# A nanobody against Donghicola acetolactate synthase

Our target is a protein listed as acetolactate synthase from Donghicola, possibly a single domain of it.

Target sequence: MSVVRISVFVALFGAATTAAGQEGAPTVPSGLDLSLQEVILENLPDGKVQARYRYLAPDLADAGYDRVAGDFPALCDQYALPELTGQGHDVAHIILSMSDRPVVFGDSDPEAVQFFEAFSVTDATCVWEAF

The site spans several strands, neighbouring loops, part of a helix and the chain's tail, and we approach it with a 118-residue nanobody.

Starting nanobody: QVQLQESGGGLVQAGGSLRLSCAASGSIISSNTMGWYRQAPGKEREFVAAINFGGNTKYADSVKGRFTISRDNAKNTVYLQMNSLKPEDTAVYYCAVRNLEWGRNYYWGQGTQVTVSS

The predicted pose of the binder on its target:
């Protein structure tokens, strides 16, 4: 019995999920294409949370840090902090990263271009951490 | 691993100037925030200045207007221009790089002595 002829509908279903199903990428001041690779949550001794939002940006090497510098506070205030707060977390720190290629957390890749910024959460706002 | 090499310390009279340098080499963590701490005898290590990759800076109140931090990203080198030096600026000055992959882990230089005589 060949249900395979009917399964043509199953195979074709993916094509209909076109670009619309891919909406969820953050909009940032630079206009650079970003996608979220992963979020890592760490519980702190005082019951607060440190979160790491690790983004992929295939064009990061060509864009350079100066173009994307303003994206970090925008990502923190408009995407990461609201999401974490909506999940019920008491957030102390948010670490954001961009990489032009996937890098396993904790590894280094000498060919990858990566930028990192850290923020403290004060009064429901992201504040840049110098040190 | 990251290696930090400091230079430019020494003895100077009050009112004088020194410029510290710190060259970073090896496997640089792309956090890109570099800075300086100092420690005087019998005191805790204290923050002096920091600069990120984009040139944003922060200074301790005690050094604002007298010290200027800058960096050369092509050389992975940070500089601290210290003007109008006072005897209370006497300390060992440490270069620091923060590893943001692991939060606030620091890589430290060996330190360079700055002595300001009256």
């Amino acid at each position: 019995m060949s249900v395979v002829r009917i399964s043509v509908f199953v195979a074709l279903f993916g094509a209909a999920t076109t670009a619309a199903g891919q909406e969820g990428a953050p909009t940032v001041p630079s206009g650079l294409d970003l996608s979220l690779q992963e979020v890592i949550l760490e519980n702190l001794p005082d019951g607060k949370v440190q979160a790491r939002y690790r983004y992929l940006a295939p064009d990061l090497a060509d864009a350079g840090y100066d173009r994307v510098a303003g994206d970090f506070p925008a990502l923190c205030d408009q995407y990461a902090l609201p999401e974490l707060t909506g999940q019920g977390h008491d957030v102390a720190h948010i670490i954001l990263s961009m990489s032009d290629r996937p890098v396993v957390f904790g590894d280094s890749d000498p060919e990858a271009v990566q930028f990192f910024e850290a923020f403290s959460v004060t009064d429901a706002t992201c504040v840049w951490e110098a040190f | 691993q990251v290696q930090l090499q400091e230079s430019g310390g020494g003895l100077v009279q009050a009112g004088g100037s020194l410029r510290l340098s710190c060259a970073a080499s090896g496997s640089i963590i792309s956090s890109n925030t570099m800075g300086w701490y100092r420690q005087a005898p019998g005191k805790e290590r204290e923050f002096v200045a920091a600069i990120n990759f984009g040139g944003n800076t922060k200074y301790a109140d005690s050094v604002k207007g007298r010290f200027t931090i800058s960096r050369d990203n092509a050389k992975n080198t940070v500089y601290l221009q210290m003007n109008s030096l006072k005897p209370e600026d006497t300390a060992v000055y440490y270069c620091a790089v923060r590893n943001l992959e692991w939060g606030r882990n620091y890589y430290w230089g060996q330190g360079t002595q700055v002595t300001v005589s009256s």

Numbering runs sequentially along each chain, without an antibody scheme. All structures and binding effects here are predictions, so they may be mistaken. Each variant is made from, and compared with, the best design so far, which we call the parent sequence.

## The target's tail, strand and helix

We begin with G54Y and R98Y together. The nanobody's Gly54 only grazes target Tyr65 and Asp66, while its Arg98 lies against target Phe131 and holds Glu129 through a salt bridge and a backbone hydrogen bond. This variant is expected to be a weaker binder. No reliable pose emerges, so we cannot read its contacts, and neither mutation can be blamed alone.

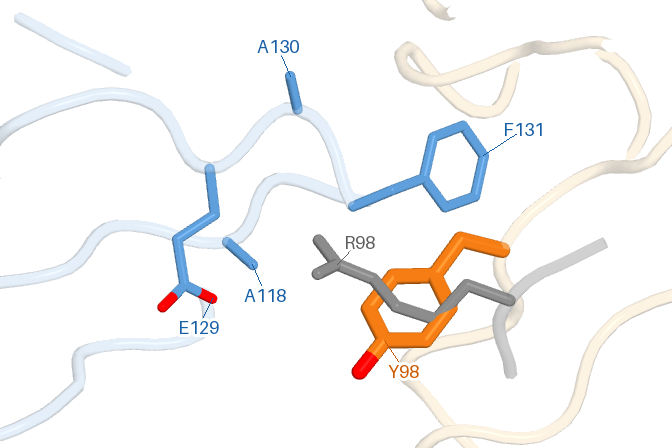
R98Y beside target Glu129, Ala130 and Phe131, with the old side chain gray, the new one orange and target residues blue. Each close-up shows one of several predicted models, with close polar atoms joined by dashes; a bond that most other predictions lack is treated as absent in the text.

Next, Y106R replaces a CDR3 tyrosine that rests on target Phe131. Predicted binding is about the same, so we keep the parent sequence. Arginine also packs against that ring, suggesting that its long side chain can stand in for an aromatic one.

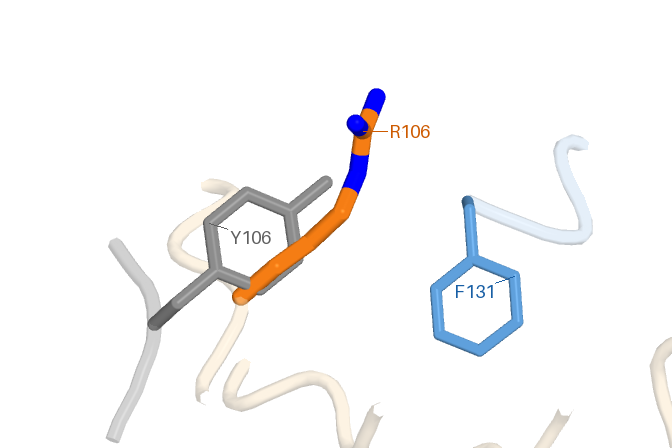
Y106R beside target Phe131.

In CDR1, S30N changes a serine that hydrogen-bonds to the backbone of target Gln114. We expect neither a stronger nor a weaker binder, and Ser30 stays. Asn30 finds no lasting partner. Nanobody Ser31 picks up target Phe116 while nanobody Trp102 leaves target Phe105, so gains and losses may cancel.

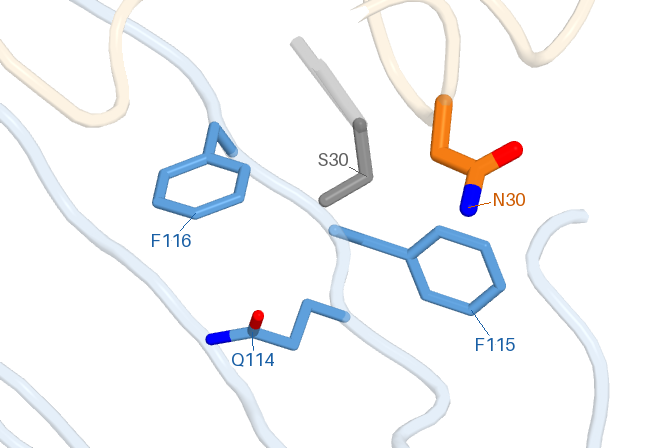
S30N near target Gln114, Phe115 and Phe116.

G54I puts a branched side chain on the CDR2 glycine that skims target Tyr65 and Asp66. The prediction is essentially unchanged, and we retain glycine. Ile54 settles against target Tyr65 and Ala69, but nanobody Asn52 loses its hydrogen bond to target Glu117, perhaps offsetting the new packing.

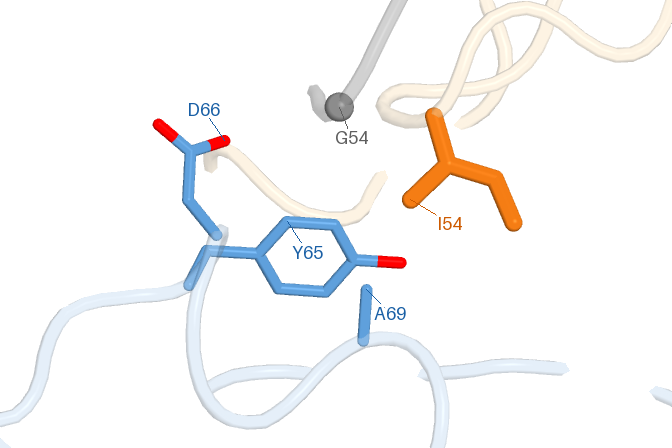
G54I near target Tyr65, Asp66 and Ala69.

## Around the target's aromatic rings

Now we pair F53Y with W102N. Nanobody Phe53 lies against target Tyr65, and nanobody Trp102 against target Phe105. The result is expected to be a stronger binder and becomes the parent sequence. Tyr53 keeps the Tyr65 contact, Asn102 merely brushes target Arg52, and nanobody Asn32 now packs against target Phe116 and hydrogen-bonds to its backbone. The loops may be settling more comfortably, though we cannot say which mutation is responsible.

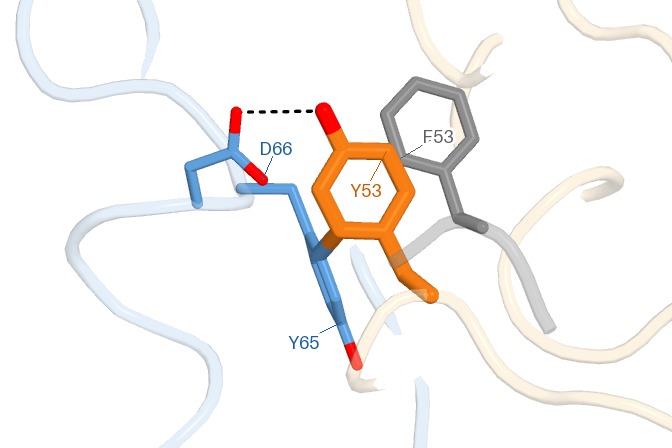
F53Y beside target Tyr65 and Asp66.

G35H enlarges a CDR1 glycine that only just reaches target Phe131. Here we expect a weaker binder, and set it aside. The pose is too uncertain to interpret, although a histidine might crowd the target's tail.

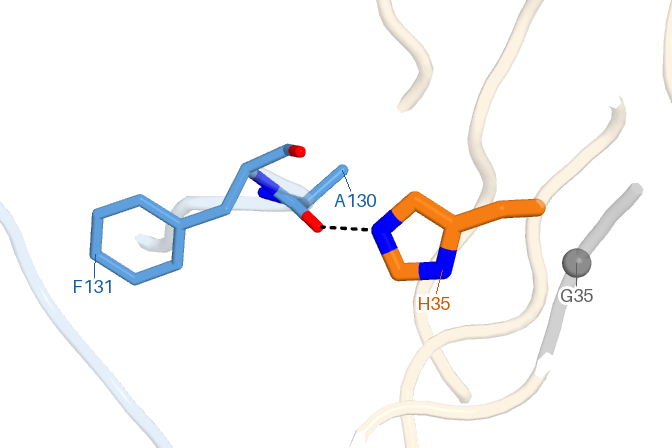
G35H near target Ala130 and Phe131.

## CDR3 and CDR2 along the strands

R104I removes a CDR3 arginine that forms a salt bridge with target Glu129. This variant is expected to be a much stronger binder, and we carry it forward. Ile104 packs against target Ile95, as nanobody Leu100 now does too. The nanobody's Ser31 and Tyr53 gain contact with target Phe115, while its Asn32 lets go of Phe116. Burying a hydrophobic patch of strand is probably worth more here than a salt bridge that must compete with water.

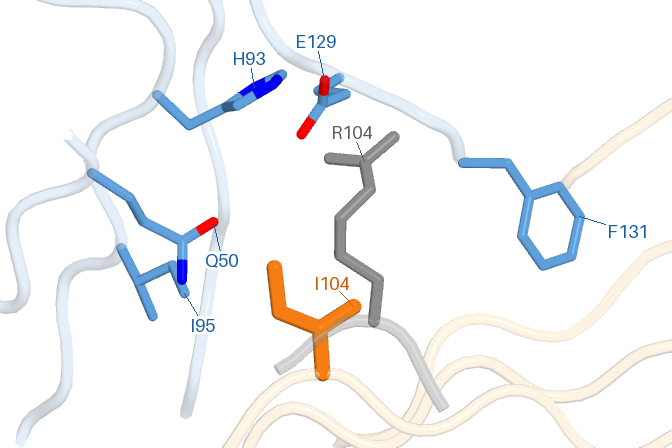
R104I among target Gln50, His93, Ile95, Glu129 and Phe131.

Next door, G103Y replaces a glycine whose backbone hydrogen-bonds to target Arg52. A weaker binder is expected, so glycine remains. Tyr103 reaches target Phe105, but the Arg52 bond disappears, along with hydrogen bonds from nanobody Glu101 and Asn102 to target Gln114 and the Asp107 backbone, respectively. Nanobody Tyr53 also leaves target Phe115. Glycine likely permits a loop shape that tyrosine disturbs.

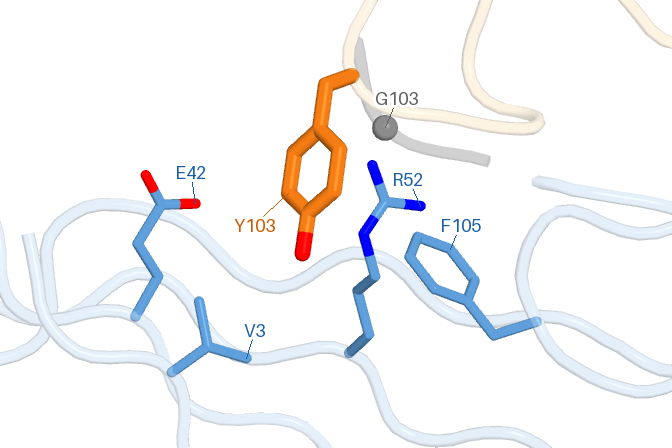
G103Y near target Glu42, Arg52 and Phe105.

Over in CDR2, N56L changes an asparagine lying on target Trp128. We expect a stronger binder, and this becomes our parent sequence. Leu56 keeps that contact, and nanobody Ala50 gains packing against target Ala130. Leucine is similar in size to asparagine but has no amide to strip of water, which plausibly suits the indole ring better.

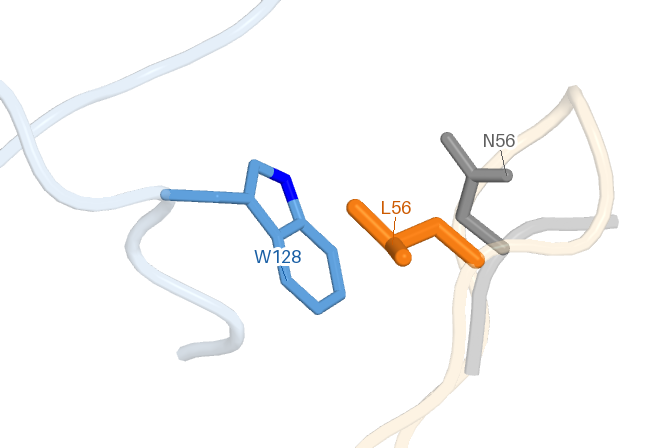
N56L beside target Trp128.

## Backbone contacts at the tail and strand

R98I alters the nanobody arginine that now hydrogen-bonds to the backbone of target Glu129 and Ala130 and leans on Phe131. Expected binding hardly moves, and we keep arginine. Ile98 scarcely reaches the tail, and nanobody Thr33, Tyr37 and Ala50 lose packing there. However, Tyr37 gains a hydrogen bond to the backbone of target Phe131, and nanobody Leu100 and Ile104 close in on that residue. The neighbours appear to compensate.

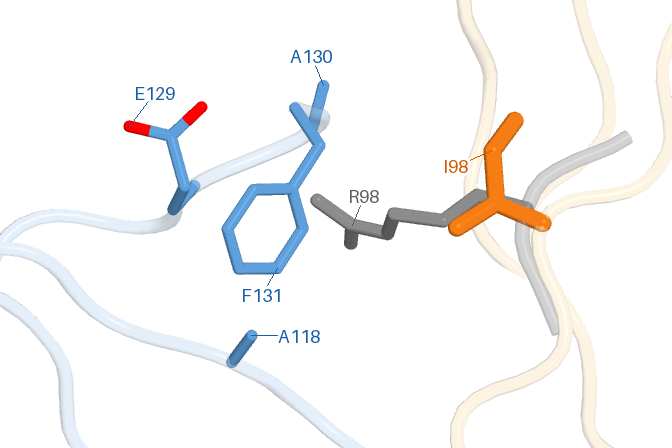
R98I near target Glu129, Ala130 and Phe131.

S31R lengthens a CDR1 serine that hydrogen-bonds to the backbone of target Gln114 and touches Phe115. It is expected to give a weaker binder, and we leave it behind. Arg31 still touches Phe115 but loses the hydrogen bond, and nanobody Arg98 loses its bond to the target's Ala130 backbone. A short hydroxyl side chain probably fits this strand better.

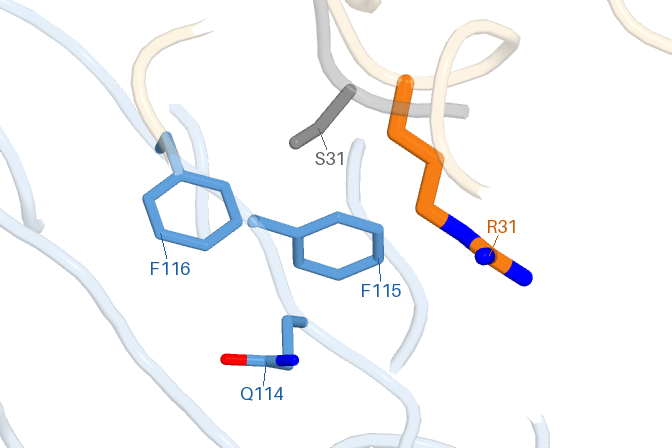
S31R beside target Gln114, Phe115 and Phe116.

Suppose we combine S31R with Y53F, changing that same serine and the nanobody tyrosine resting on target Tyr65. Again the expectation is a weaker binder, and the parent sequence stands. Phe53 touches both Tyr65 and Phe115 on the target, while Arg31 touches Phe115 and still lacks the Gln114 bond. The added packing apparently cannot make up for replacing serine.

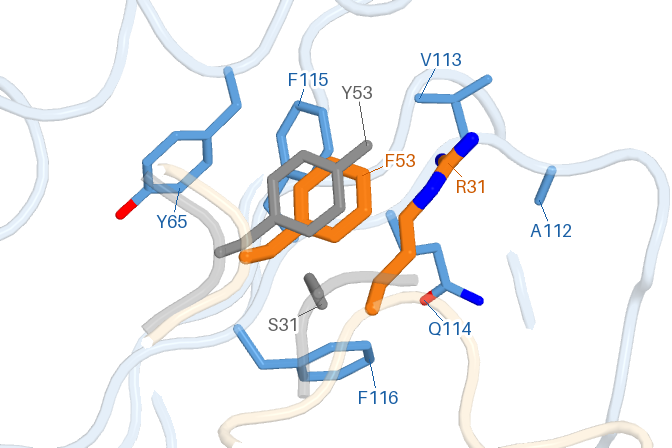
S31R and Y53F near target Tyr65, Gln114, Phe115 and Phe116.

R98E reverses the charge of the nanobody arginine that holds the tail's backbone and rests on target Phe131. This variant is expected to be a weaker binder and is dropped. Glu98 keeps the ring contact without the hydrogen bonds, while nanobody Ala50 and Leu100 lose target Ala130 and Ile95, respectively. Since neutral isoleucine is tolerated, repulsion from target Glu129 is a likelier cause than the missing bonds alone.

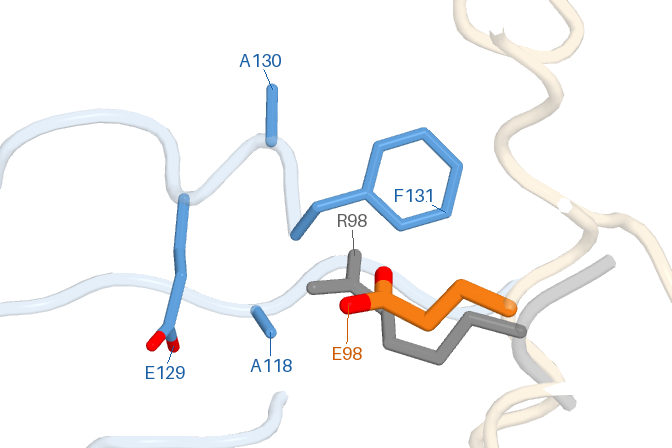
R98E near target Glu129, Ala130 and Phe131.

## Beside the tail and the helix

G35Y returns to the nanobody glycine in glancing contact with target Phe131. We expect a much weaker binder, so Gly35 stays. Tyr35 packs against target Ala130 and hydrogen-bonds to its backbone, and nanobody Arg98 gains a salt bridge to target Glu129. Yet nanobody Thr33, Tyr37 and Ala50 all lose their packing with Phe131. Together with the histidine result, this suggests that glycine leaves room the target's ring needs.

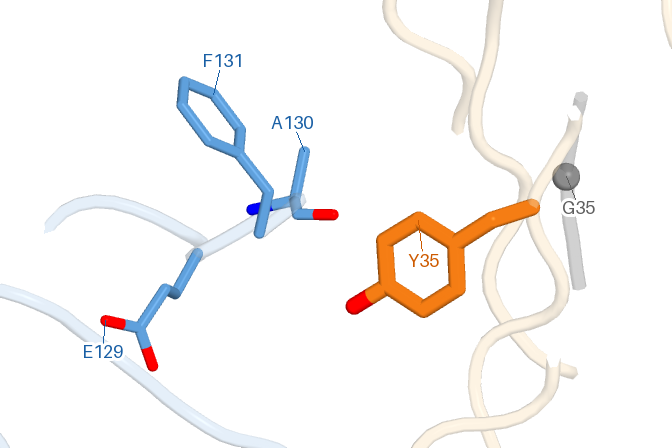
G35Y beside target Glu129, Ala130 and Phe131.

With G54S and R98G, we change the nanobody glycine grazing target Tyr65 and the arginine holding the target's tail. A much weaker binder is expected, and neither mutation is kept. There is no dependable pose to inspect. Removing the side chain at 98 may leave a gap, but its effect cannot be separated from the serine's.

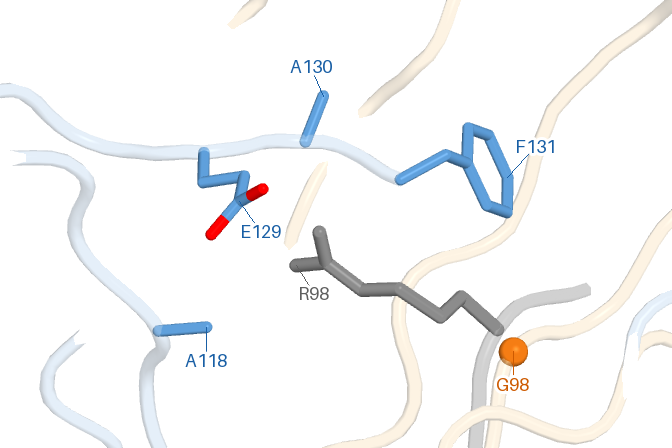
R98G near target Glu129, Ala130 and Phe131.

G54P with R98K changes the same nanobody residues, the one near target Tyr65 and the one against Glu129, Ala130 and Phe131. This too is expected to be a much weaker binder, leaving the parent sequence in place. Pro54 packs against Tyr65, while Lys98 keeps Phe131 and trades the backbone bonds for a salt bridge to Glu129. Nanobody Asn52 loses a hydrogen bond to target Tyr65. Proline may distort CDR2, or lysine may substitute poorly for arginine; this pair cannot tell us which.

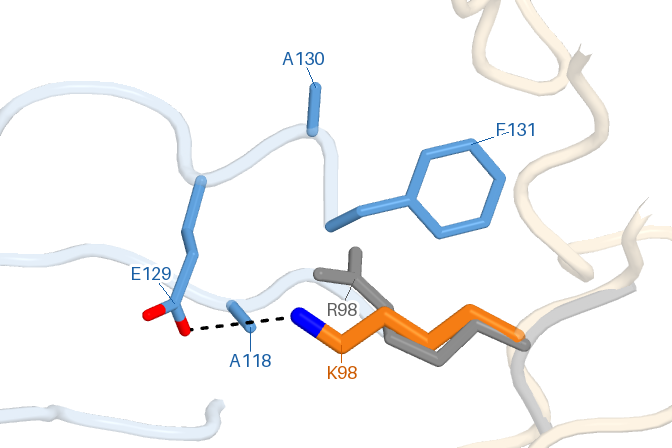
R98K near target Glu129, Ala130 and Phe131.

## The whole interface

Our best design carries F53Y, N56L, W102N and R104I. It is expected to be a much stronger binder than the starting nanobody, and its interface is modelled with confidence.

Final nanobody: QVQLQESGGGLVQAGGSLRLSCAASGSIISSNTMGWYRQAPGKEREFVAAINYGGLTKYADSVKGRFTISRDNAKNTVYLQMNSLKPEDTAVYYCAVRNLENGINYYWGQGTQVTVSS

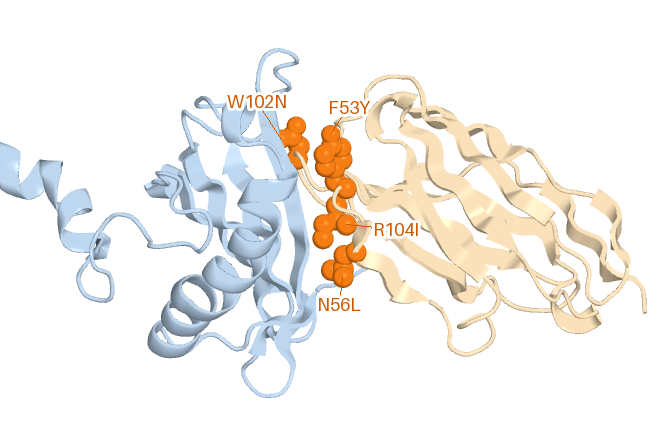
The final complex, with the target pale blue, the nanobody pale orange and the side chains that differ from the start as orange spheres.

So what does this target want? The predictions favor aliphatic side chains on its strands: nanobody Ile104 and Leu100 against target Ile95, and nanobody Leu56 against target Trp128. They favor a cradle for target Phe131, built from nanobody Thr33, Tyr37, Phe47, Ala50, Ala96, Arg98 and Tyr106, although isoleucine at 98 or arginine at 106 is tolerated. They also favor a small hydrogen-bonding serine at nanobody position 31, with Tyr53 and Asn102 supported as a pair.

In the nanobody, the predictions argue against bulky replacements for Gly35 or Gly103, arginine at 31, a negative charge at 98, and the joint changes tried at 54 and 98. A new contact seems to help only when it is worth more than the contacts it displaces.